# Shaping a minibinder against a Campylobacterota globin

A phenylalanine sits in a short helix near the C-terminus of this target, a globin from Campylobacterota. Nonpolar and charged residues surround its ring, and nearby loops complete the site.

Target sequence: MNLVITPYDPENIPKEEEIPLPDPRFYEAVGAEEGFKALVSDFYDRIVESDIAFFFPQEEEEIEKIKIHNGKYFGEIAGGPKRYSEEMGHIDQVEMHKPFSINEKHRDEWLGTWREVLETHAKDVDAQIVESYFRFLDEYSKLLINRRRNARAFEDLAKV

Starting minibinder, 86 residues: MSEEERLRIILQAMLKRMVKRFREEGRLDFSGGPDINIVRRLYKSDPEFREYYELVRRYLEVRGEPLDDEELFHFINMLFYTVYKQ

Here is the predicted structure of the unmutated complex.
């Protein structure tokens, strides 16, 4: 499999609605609920020891909540049950709008961690299916760079 | 004065007071960067911080810019980090 991180271009940012979803066979191919849960759990176990660990809670109970919440999101987009959209009422509003800026270095670390996880948990899956999931993450993460819908509110509250 | 303006003034005063107090108590160790766990611990242990947290949520709601809990912790952590570095 060839899991490629493409460069962020501020003049060519993908539109959320135009990002192709992963091949819907991905969820079943990695072992459905149990396999996908293991994959997401490994991702977060690695991320809390990475250079971007400071974005994540250190307490076991809190990281478990994030695994469940974000596992529903990533599972649904990859062909799993529609648990995230049913709970949130809308899939594209919660994960896409961060209250703080991430940079290209943070994105590279996040994608690199996903690549390690996929190489471990999905190595026997059809490469095209795995590549479609990573391609989604690669494009999706470009929407998060320097994205802050609350920027004015932040600036105003910080004037102390 | 609008609710938004009133909340902004209250929140600015609370942030300034809390950063000063928590710094003096040794509870703001940002030496390794903006560690989210600093504010998560403050949330568990400090009633003024919990009040601030809910007022920030309300302020953002009044502005039509609501955040969920995970996003709100990040937002507030960056406010503390930003003011601490001043």
């Amino acid at each position: 499999m060839n899991l490629v991180i493409t460069p962020y271009d501020p003049e060519n940012i993908p539109k959320e609605e135009e990002i192709p979803l992963p091949d819907p066979r991905f969820y079943e191919a990695v072992g459905a609920e149990e396999g996908f849960k293991a994959l997401v759990s490994d991702f977060y176990d690695r991320i809390v020891e990475s250079d971007i660990a400071f974005f994540f809670p250190q307490e076991e109970e809190e990281i478990e909540k994030i695994k469940i919440h974000n596992g529903k999101y990533f599972g649904e987009i990859a062909g799993g049950p529609k648990r995230y959209s049913e709970e949130m009422g809308h899939i594209d509003q919660v994960e896409m709008h961060k209250p703080f800026s991430i940079n290209e270095k943070h994105r590279d670390e996040w994608l690199g961690t996903w690549r390690e996880v996929l190489e471990t948990h999905a190595k026997d899956v059809d490469a095209q299916i795995v590549e479609s999931y990573f391609r989604f993450l690669d494009e999706y993460s470009k929407l998060l760079i320097n994205r802050r819908r609350n920027a004015r509110a932040f600036e105003d509250l910080a004037k102390v | 004065m609008s609710e938004e303006e009133r909340l902004r003034i209250i929140l600015q005063a609370m942030l300034k007071r809390m950063v000063k107090r928590f710094r003096e108590e040794g509870r703001l160790d940002f030496s390794g960067g903006p560690d989210i766990n600093i504010v998560r611990r403050l949330y568990k242990s400090d009633p003024e911080f919990r009040e601030y947290y809910e007022l920030v949520r309300r302020y953002l709601e009044v502005r039509g810019e609501p955040l969920d809990d995970e996003e709100l912790f990040h937002f507030i952590n960056m406010l503390f980090y930003t003011v601490y570095k001043q």

All structures and outcomes here are a model's predictions rather than measurements, so real binding may differ.

At the start, binder helices 1, 3 and 4 meet the target's C-terminal stretch from N150 to V160. Helix 4 also reaches target P99 and F100, while helix 2 lies along target F54 to E62. Mutations always refer to the binder, and each design is built on the running best and compared with it.

## Design 1: R40K/L79A

Q: What happens with lysine at position 40 in helix 2 and alanine at 79 in helix 4?

A: The pair is expected to hurt. Binder R40 originally meets target P57 and forms a salt bridge with E62, while binder L79 rests against target F154, L157 and A158. The variant cannot be placed reliably, so its contacts are unknown. Alanine probably leaves a nonpolar gap, but either mutation could be responsible.

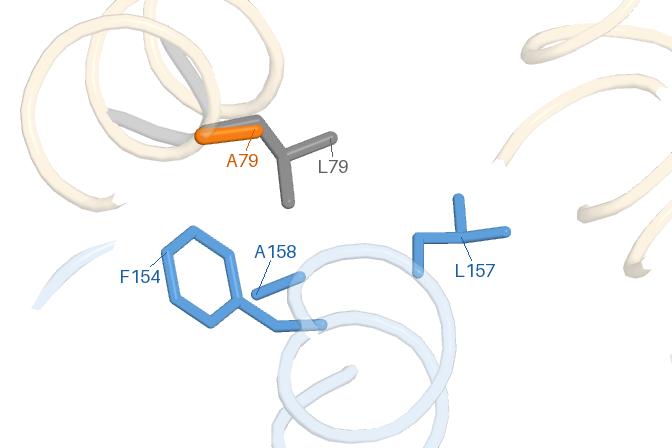
L79A near target F154, L157 and A158, with the variant laid onto the earlier pose (old side chain gray, new one orange, target residues blue). Here and below, any dashes link polar atoms that lie close in one sampled model; only those that persist from model to model count as bonds in the text.

## Design 2: N37R/Q86R

Q: How do arginines in helix 2 and at the binder's C-terminus fare?

A: Together they are computed to be favorable, and this becomes the running best. Binder Q86 only grazes target A158 and V160, whereas R86 hydrogen-bonds to the A158 backbone. Binder R37 gives up the asparagine's hydrogen bonds to the backbone of target F56 and Q58, and binder I36 and R40 also lose contacts. The terminal bond may outweigh these losses, though neither mutation is tested alone.

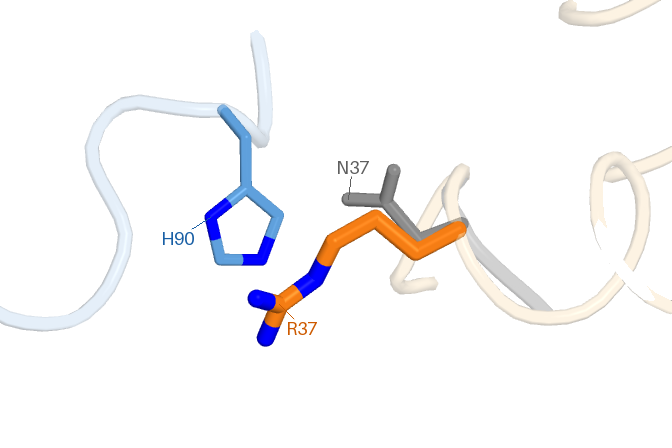
N37R near target H90, with the old binder laid onto the new pose.

## Design 3: R63Q/V83T

Q: What follows from removing a charge in helix 3 and adding a hydroxyl in helix 4?

A: The computed effect is unfavorable. Binder R63 lies against target A153, which the shorter glutamine hardly reaches. Binder T83 keeps the valine's contact with target V160, but brings a polar group to a nonpolar neighbor. Either change could account for the result.

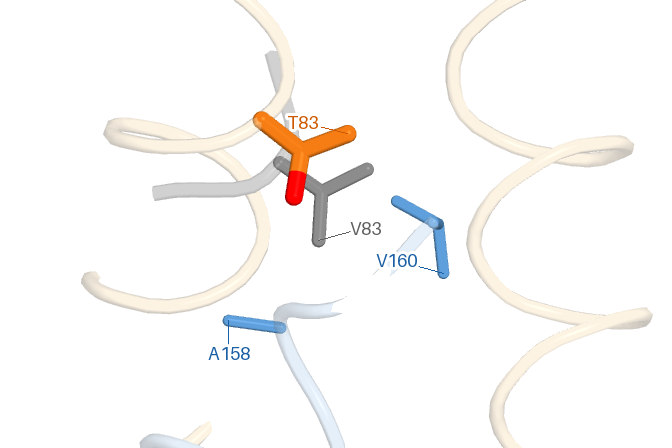
V83T beside target A158 and V160.

## Design 4: L11I/S31D

Q: What about isoleucine in helix 1 with aspartate in the following loop?

A: These mutations are expected to hurt. Binder position 11 still contacts target L157, and binder D31 brushes target K65, where serine has no lasting partner. Nearby contacts rearrange: binder R8 and Q12 gain some, while L15 loses target V160. Isoleucine's branching near the backbone may alter how helix 1 sits, but the cause is not isolated.

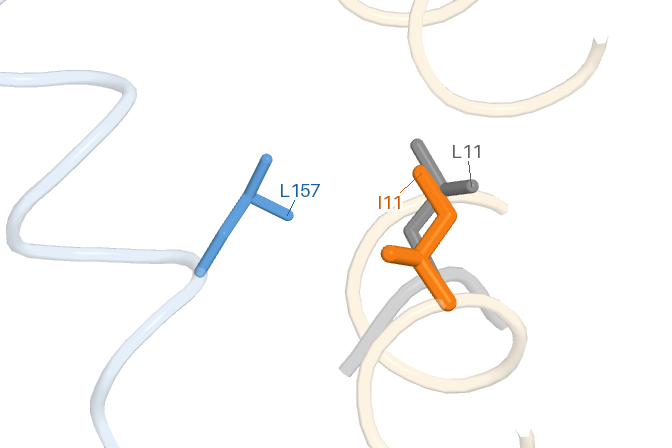
L11I beside target L157.

## Design 5: F75Y

Q: What does a hydroxyl on this helix 4 ring do?

A: It is computed to be unfavorable. Binder F75 nestles among target N150, A153, F154 and L157. Tyrosine hydrogen-bonds to the backbone of target N150 and F154 and reaches P99, but loses A153 and L157. Binder L67 also leaves target N150. The new bonds apparently do not repay the lost nonpolar fit.

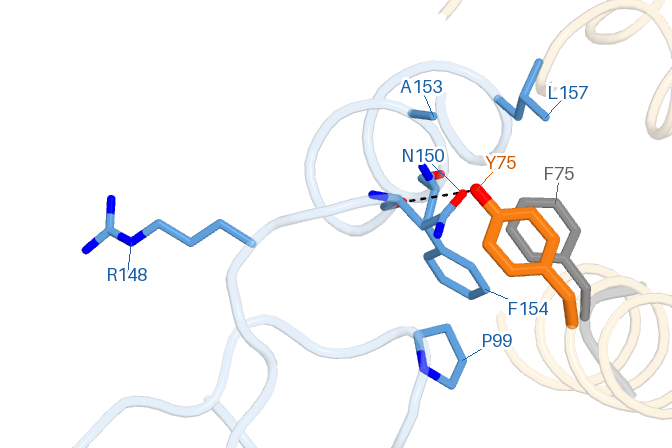
F75Y among target P99, N150, A153, F154 and L157.

## Design 6: R8L

Q: How does leucine compare with arginine early in helix 1?

A: The swap is expected to make little difference and is not kept. Binder R8 skims target D156 and L157, while L8 settles against both. Closer contact here brings no clear predicted gain.

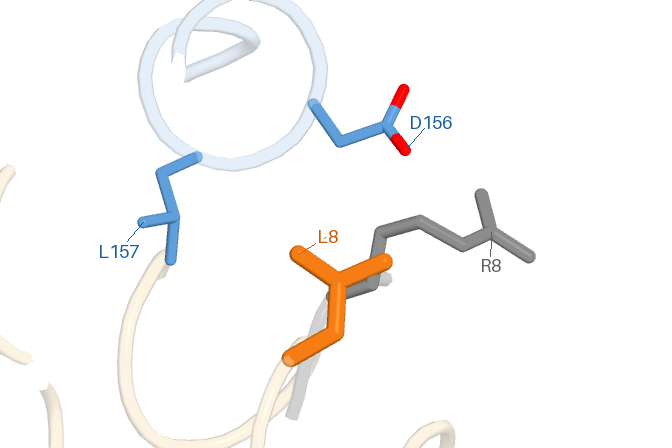
R8L beside target D156 and L157.

## Design 7: F75P

Q: What if proline takes position 75 in helix 4?

A: Proline is expected to hurt. Of the phenylalanine's target partners, only F154 remains. The binder shifts, and its V56 and L60 meet target F154 in place of its M78 and L79. Proline covers less surface and lacks the backbone NH that a helix uses, and both may matter.

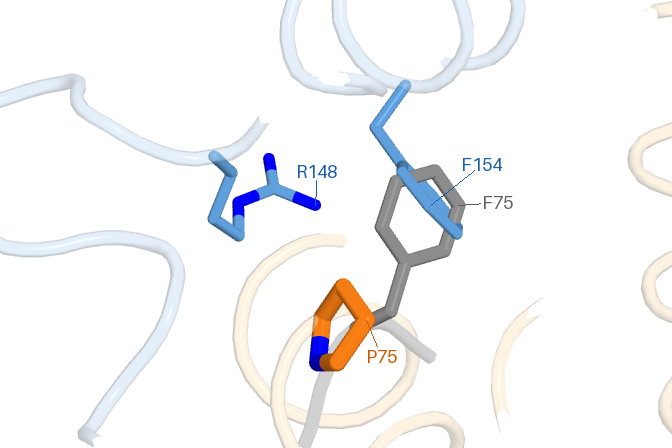
F75P near target R148 and F154, with the old binder laid onto the new pose.

## Design 8: L79V

Q: How does valine serve at position 79 in helix 4?

A: This mutation is computed to be unfavorable. Binder L79 spans target F154, L157 and A158, but valine reaches only F154. Binder Q12 also loses target L157, while other contacts form nearby. Leucine's length seems to matter, which agrees with the design containing L79A.

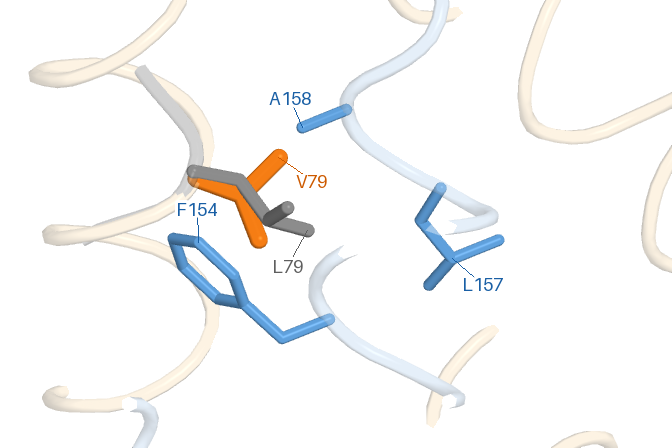
L79V beside target F154, L157 and A158.

## Design 9: G32N

Q: What happens when a glycine in the loop before helix 2 gains a side chain?

A: The computed effect is about neutral, and glycine stays. The binder's placement changes, but neither residue holds a lasting contact with the target.

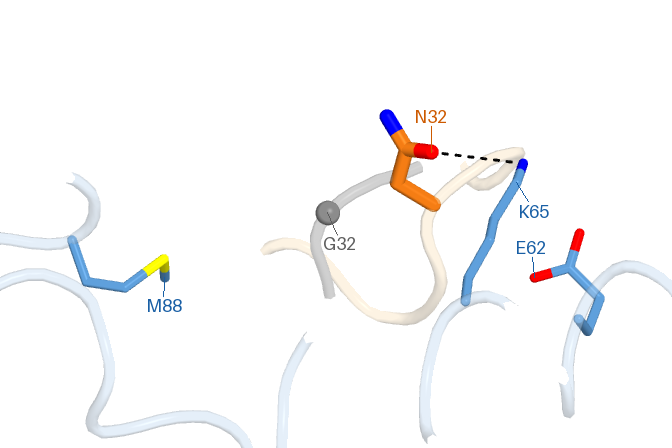
G32N with target E62, K65 and M88.

## Design 10: L60F/T82V

Q: What comes of an aromatic ring in helix 3 and valine in helix 4?

A: The combination is expected to hurt. Both binder positions go from glancing to firm contact, F60 with target A153 and V82 with target F154. However, binder E65 loses its backbone hydrogen bond to target N150, and binder L67 loses N150 too. The larger ring may displace that loop, although the pairing leaves this uncertain.

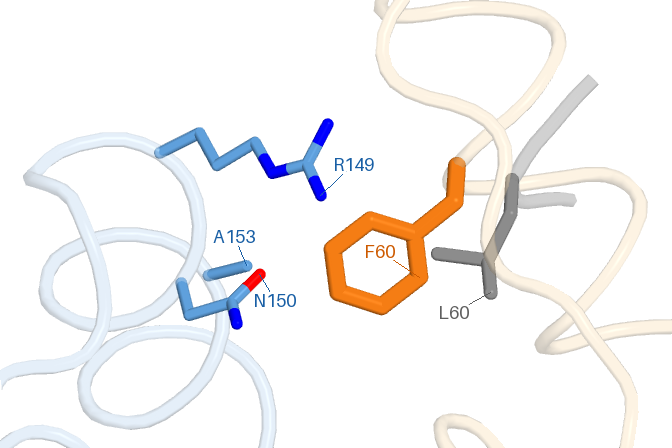
L60F near target R149, N150 and A153.

## Design 11: F75V

Q: How does a small, branched side chain do at position 75?

A: Valine is computed to be unfavorable. It touches target P99 and gives up N150, A153, F154 and L157. Taken with tyrosine and proline, this suggests that the site prefers a side chain that is both large and wholly nonpolar.

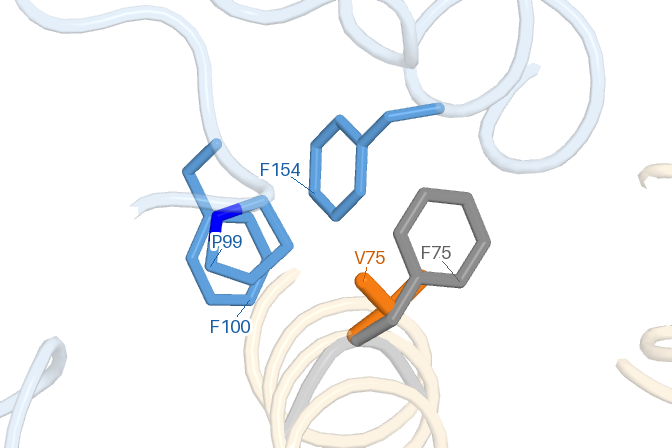
F75V near target P99, F100 and F154, with the old binder laid onto the new pose.

## Design 12: R37S

Q: What if the arginine introduced in helix 2 becomes serine?

A: Little change is expected, and R37 remains. The arginine has no stable target partner, and serine only brushes target H90. Design 2's gain therefore seems not to require arginine at this position.

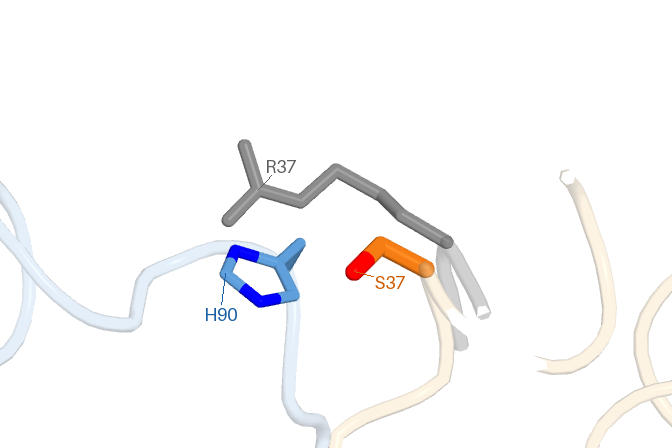
R37S near target H90.

## Design 13: H74Y/R86F

Q: How do tyrosine in helix 4 and phenylalanine at the C-terminus fare?

A: They are expected to hurt. Binder H74 has no consistent contact in the running best, whereas Y74 meets target D92, E95 and M96. Binder F86 lies against target P57, and the arginine's hydrogen bond to the target A158 backbone disappears. A phenyl ring cannot donate that bond, a plausible cost, though tyrosine may contribute.

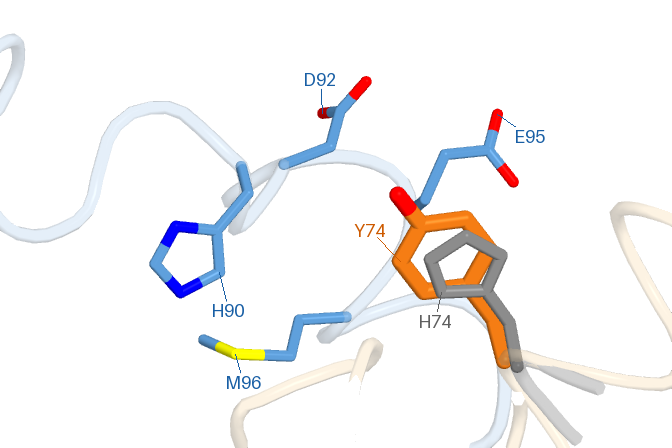
H74Y among target H90, D92, E95 and M96.

## Design 14: R8Y/R63K

Q: What follows from replacing arginines in helices 1 and 3?

A: The result is computed to be unfavorable. Binder Y8 turns a faint contact with target D156 into a close one and hydrogen-bonds to its backbone. Binder Q12 moves its own bond from that backbone to target K159's and loses target L157. Binder K63 keeps the contact with target A153. Tyrosine may simply displace Q12, but its effect cannot be separated from the lysine's.

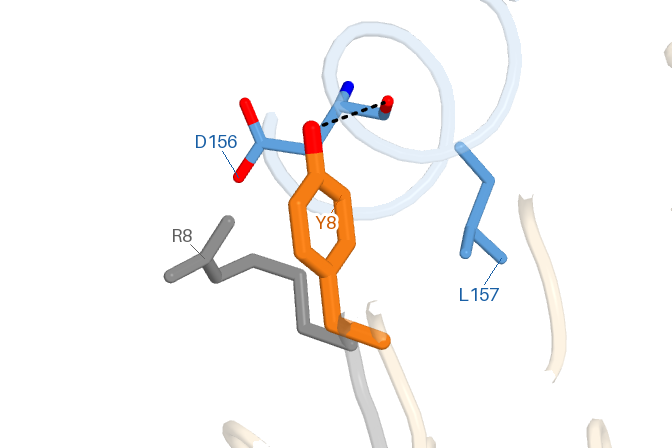
R8Y beside target D156 and L157.

## Design 15: D35L/L67F

Q: What do leucine and phenylalanine do in the loops before helices 2 and 4?

A: This pair is expected to hurt. Binder L35 reaches target F100, where aspartate has no regular partner. Binder F67 keeps the leucine's contact with target N150 and adds R149. The binder also moves on the target, and the added contacts do not explain the outcome.

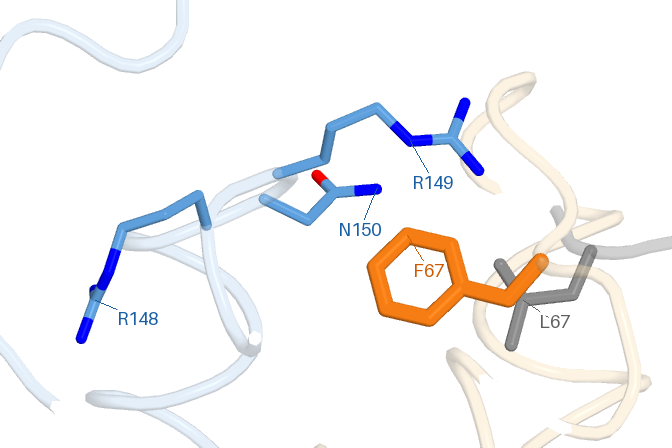
L67F beside target R148, R149 and N150.

## Design 16: M78G

Q: What happens when position 78 in helix 4 loses its side chain?

A: The mutation is expected to help greatly, and this becomes the running best. Binder M78 presses against target F100 and F154, while glycine only skims these and P99. The binder repositions: its P34 meets target P99, and its L67 and E71 meet target R147, though its L15 leaves target V160. Glycine usually destabilizes a helix, so the gain suggests that methionine's bulk obstructs a better overall fit.

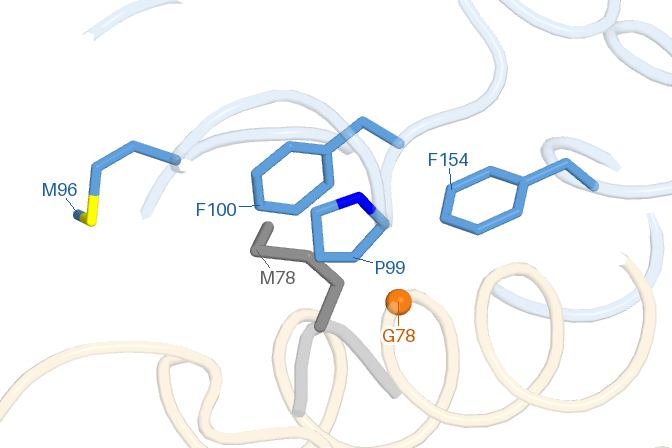
M78G among target M96, P99, F100 and F154.

## Design 17: P34I/Y59A

Q: What about isoleucine for a loop proline, with alanine in helix 3?

A: The computed effect is strongly unfavorable. Binder position 34 trades target M96 and P99 for F100. Binder Y59 leans on target L157, which alanine no longer reaches. The salt bridge between binder E71 and target R147 also breaks. Losing proline's rigidity, tyrosine's broad surface or both may unsettle the fit.

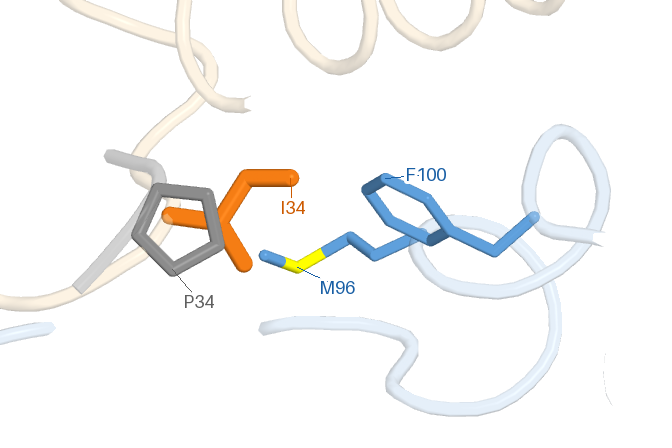
P34I near target M96 and F100, with the old binder laid onto the new pose.

## Design 18: L60I/L67A

Q: How do isoleucine in helix 3 and alanine in the next loop fare?

A: They are expected to hurt considerably. Binder position 60 touches the target only lightly with either residue. Binder L67 lies against target R147 and N150, and alanine loses both. Binder E71 also loses its salt bridge to target R147, and binder K16 leaves target V160. The contacts point toward L67A, perhaps because leucine helps hold the target's arginine in place, but it is not tested alone.

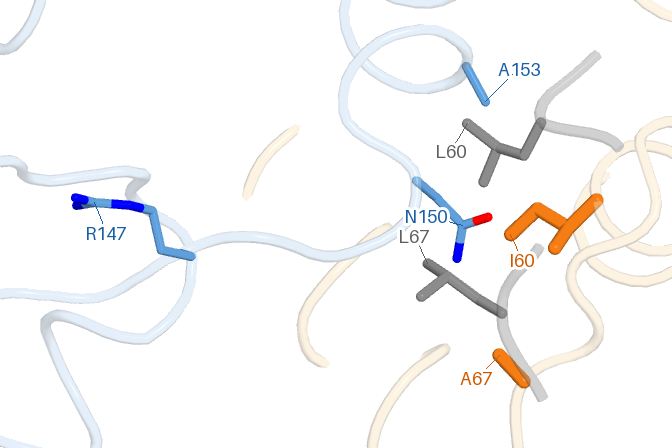
L67A and L60I near target R147, N150 and A153.

## The overall best: N37R/M78G/Q86R

Design 16 is the overall best. It is computed to be far more favorable than the start, and its interface is predicted with confidence.

Final sequence: MSEEERLRIILQAMLKRMVKRFREEGRLDFSGGPDIRIVRRLYKSDPEFREYYELVRRYLEVRGEPLDDEELFHFINGLFYTVYKR

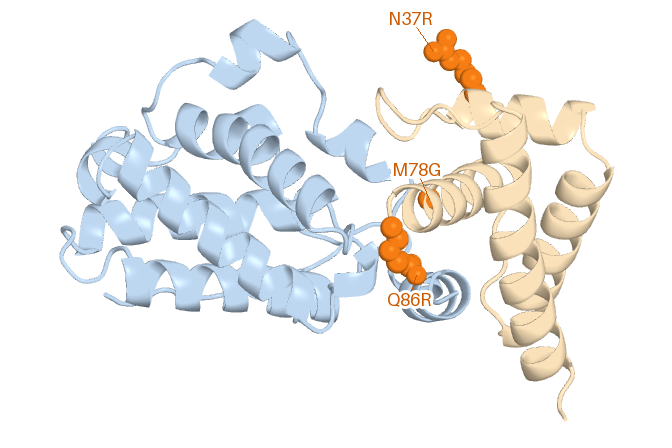
The final complex, with the target pale blue, the binder pale orange and the side chains that differ from the start as orange spheres.

## What this target wants from a binder

The predictions favor close nonpolar contact around target F154 and L157. The clearest evidence is at binder position 75, where phenylalanine outperforms tyrosine, proline and valine, and at 79, where leucine outperforms valine. Binder L11 and Y59 also cover target L157, and binder V83 meets target V160. At binder position 78, glycine is strongly favored over methionine, apparently because it leaves room near target P99 and F100.

Around this center, the favored design sets binder P34 against target M96 and P99, and binder L67 against target R147 and N150. An acidic side chain, binder E71, pairs with target R147. Hydrogen-bond donors reach the target's backbone, binder Q12 at D156 and binder R86 at F54 and A158. Support for these roles is less direct, since it comes from modelled contacts and paired mutations.

The predictions argue against shrinking binder F75 or L79, adding a hydroxyl at 75 or restoring methionine at 78. They also suggest caution with changes that detach the loop before helix 4 from target R147 and N150. Binder positions 8, 32 and 37 tolerate the single mutations tried. Extra contacts alone are a poor guide, as several unfavorable designs add them and the largest computed gain comes from removing a side chain.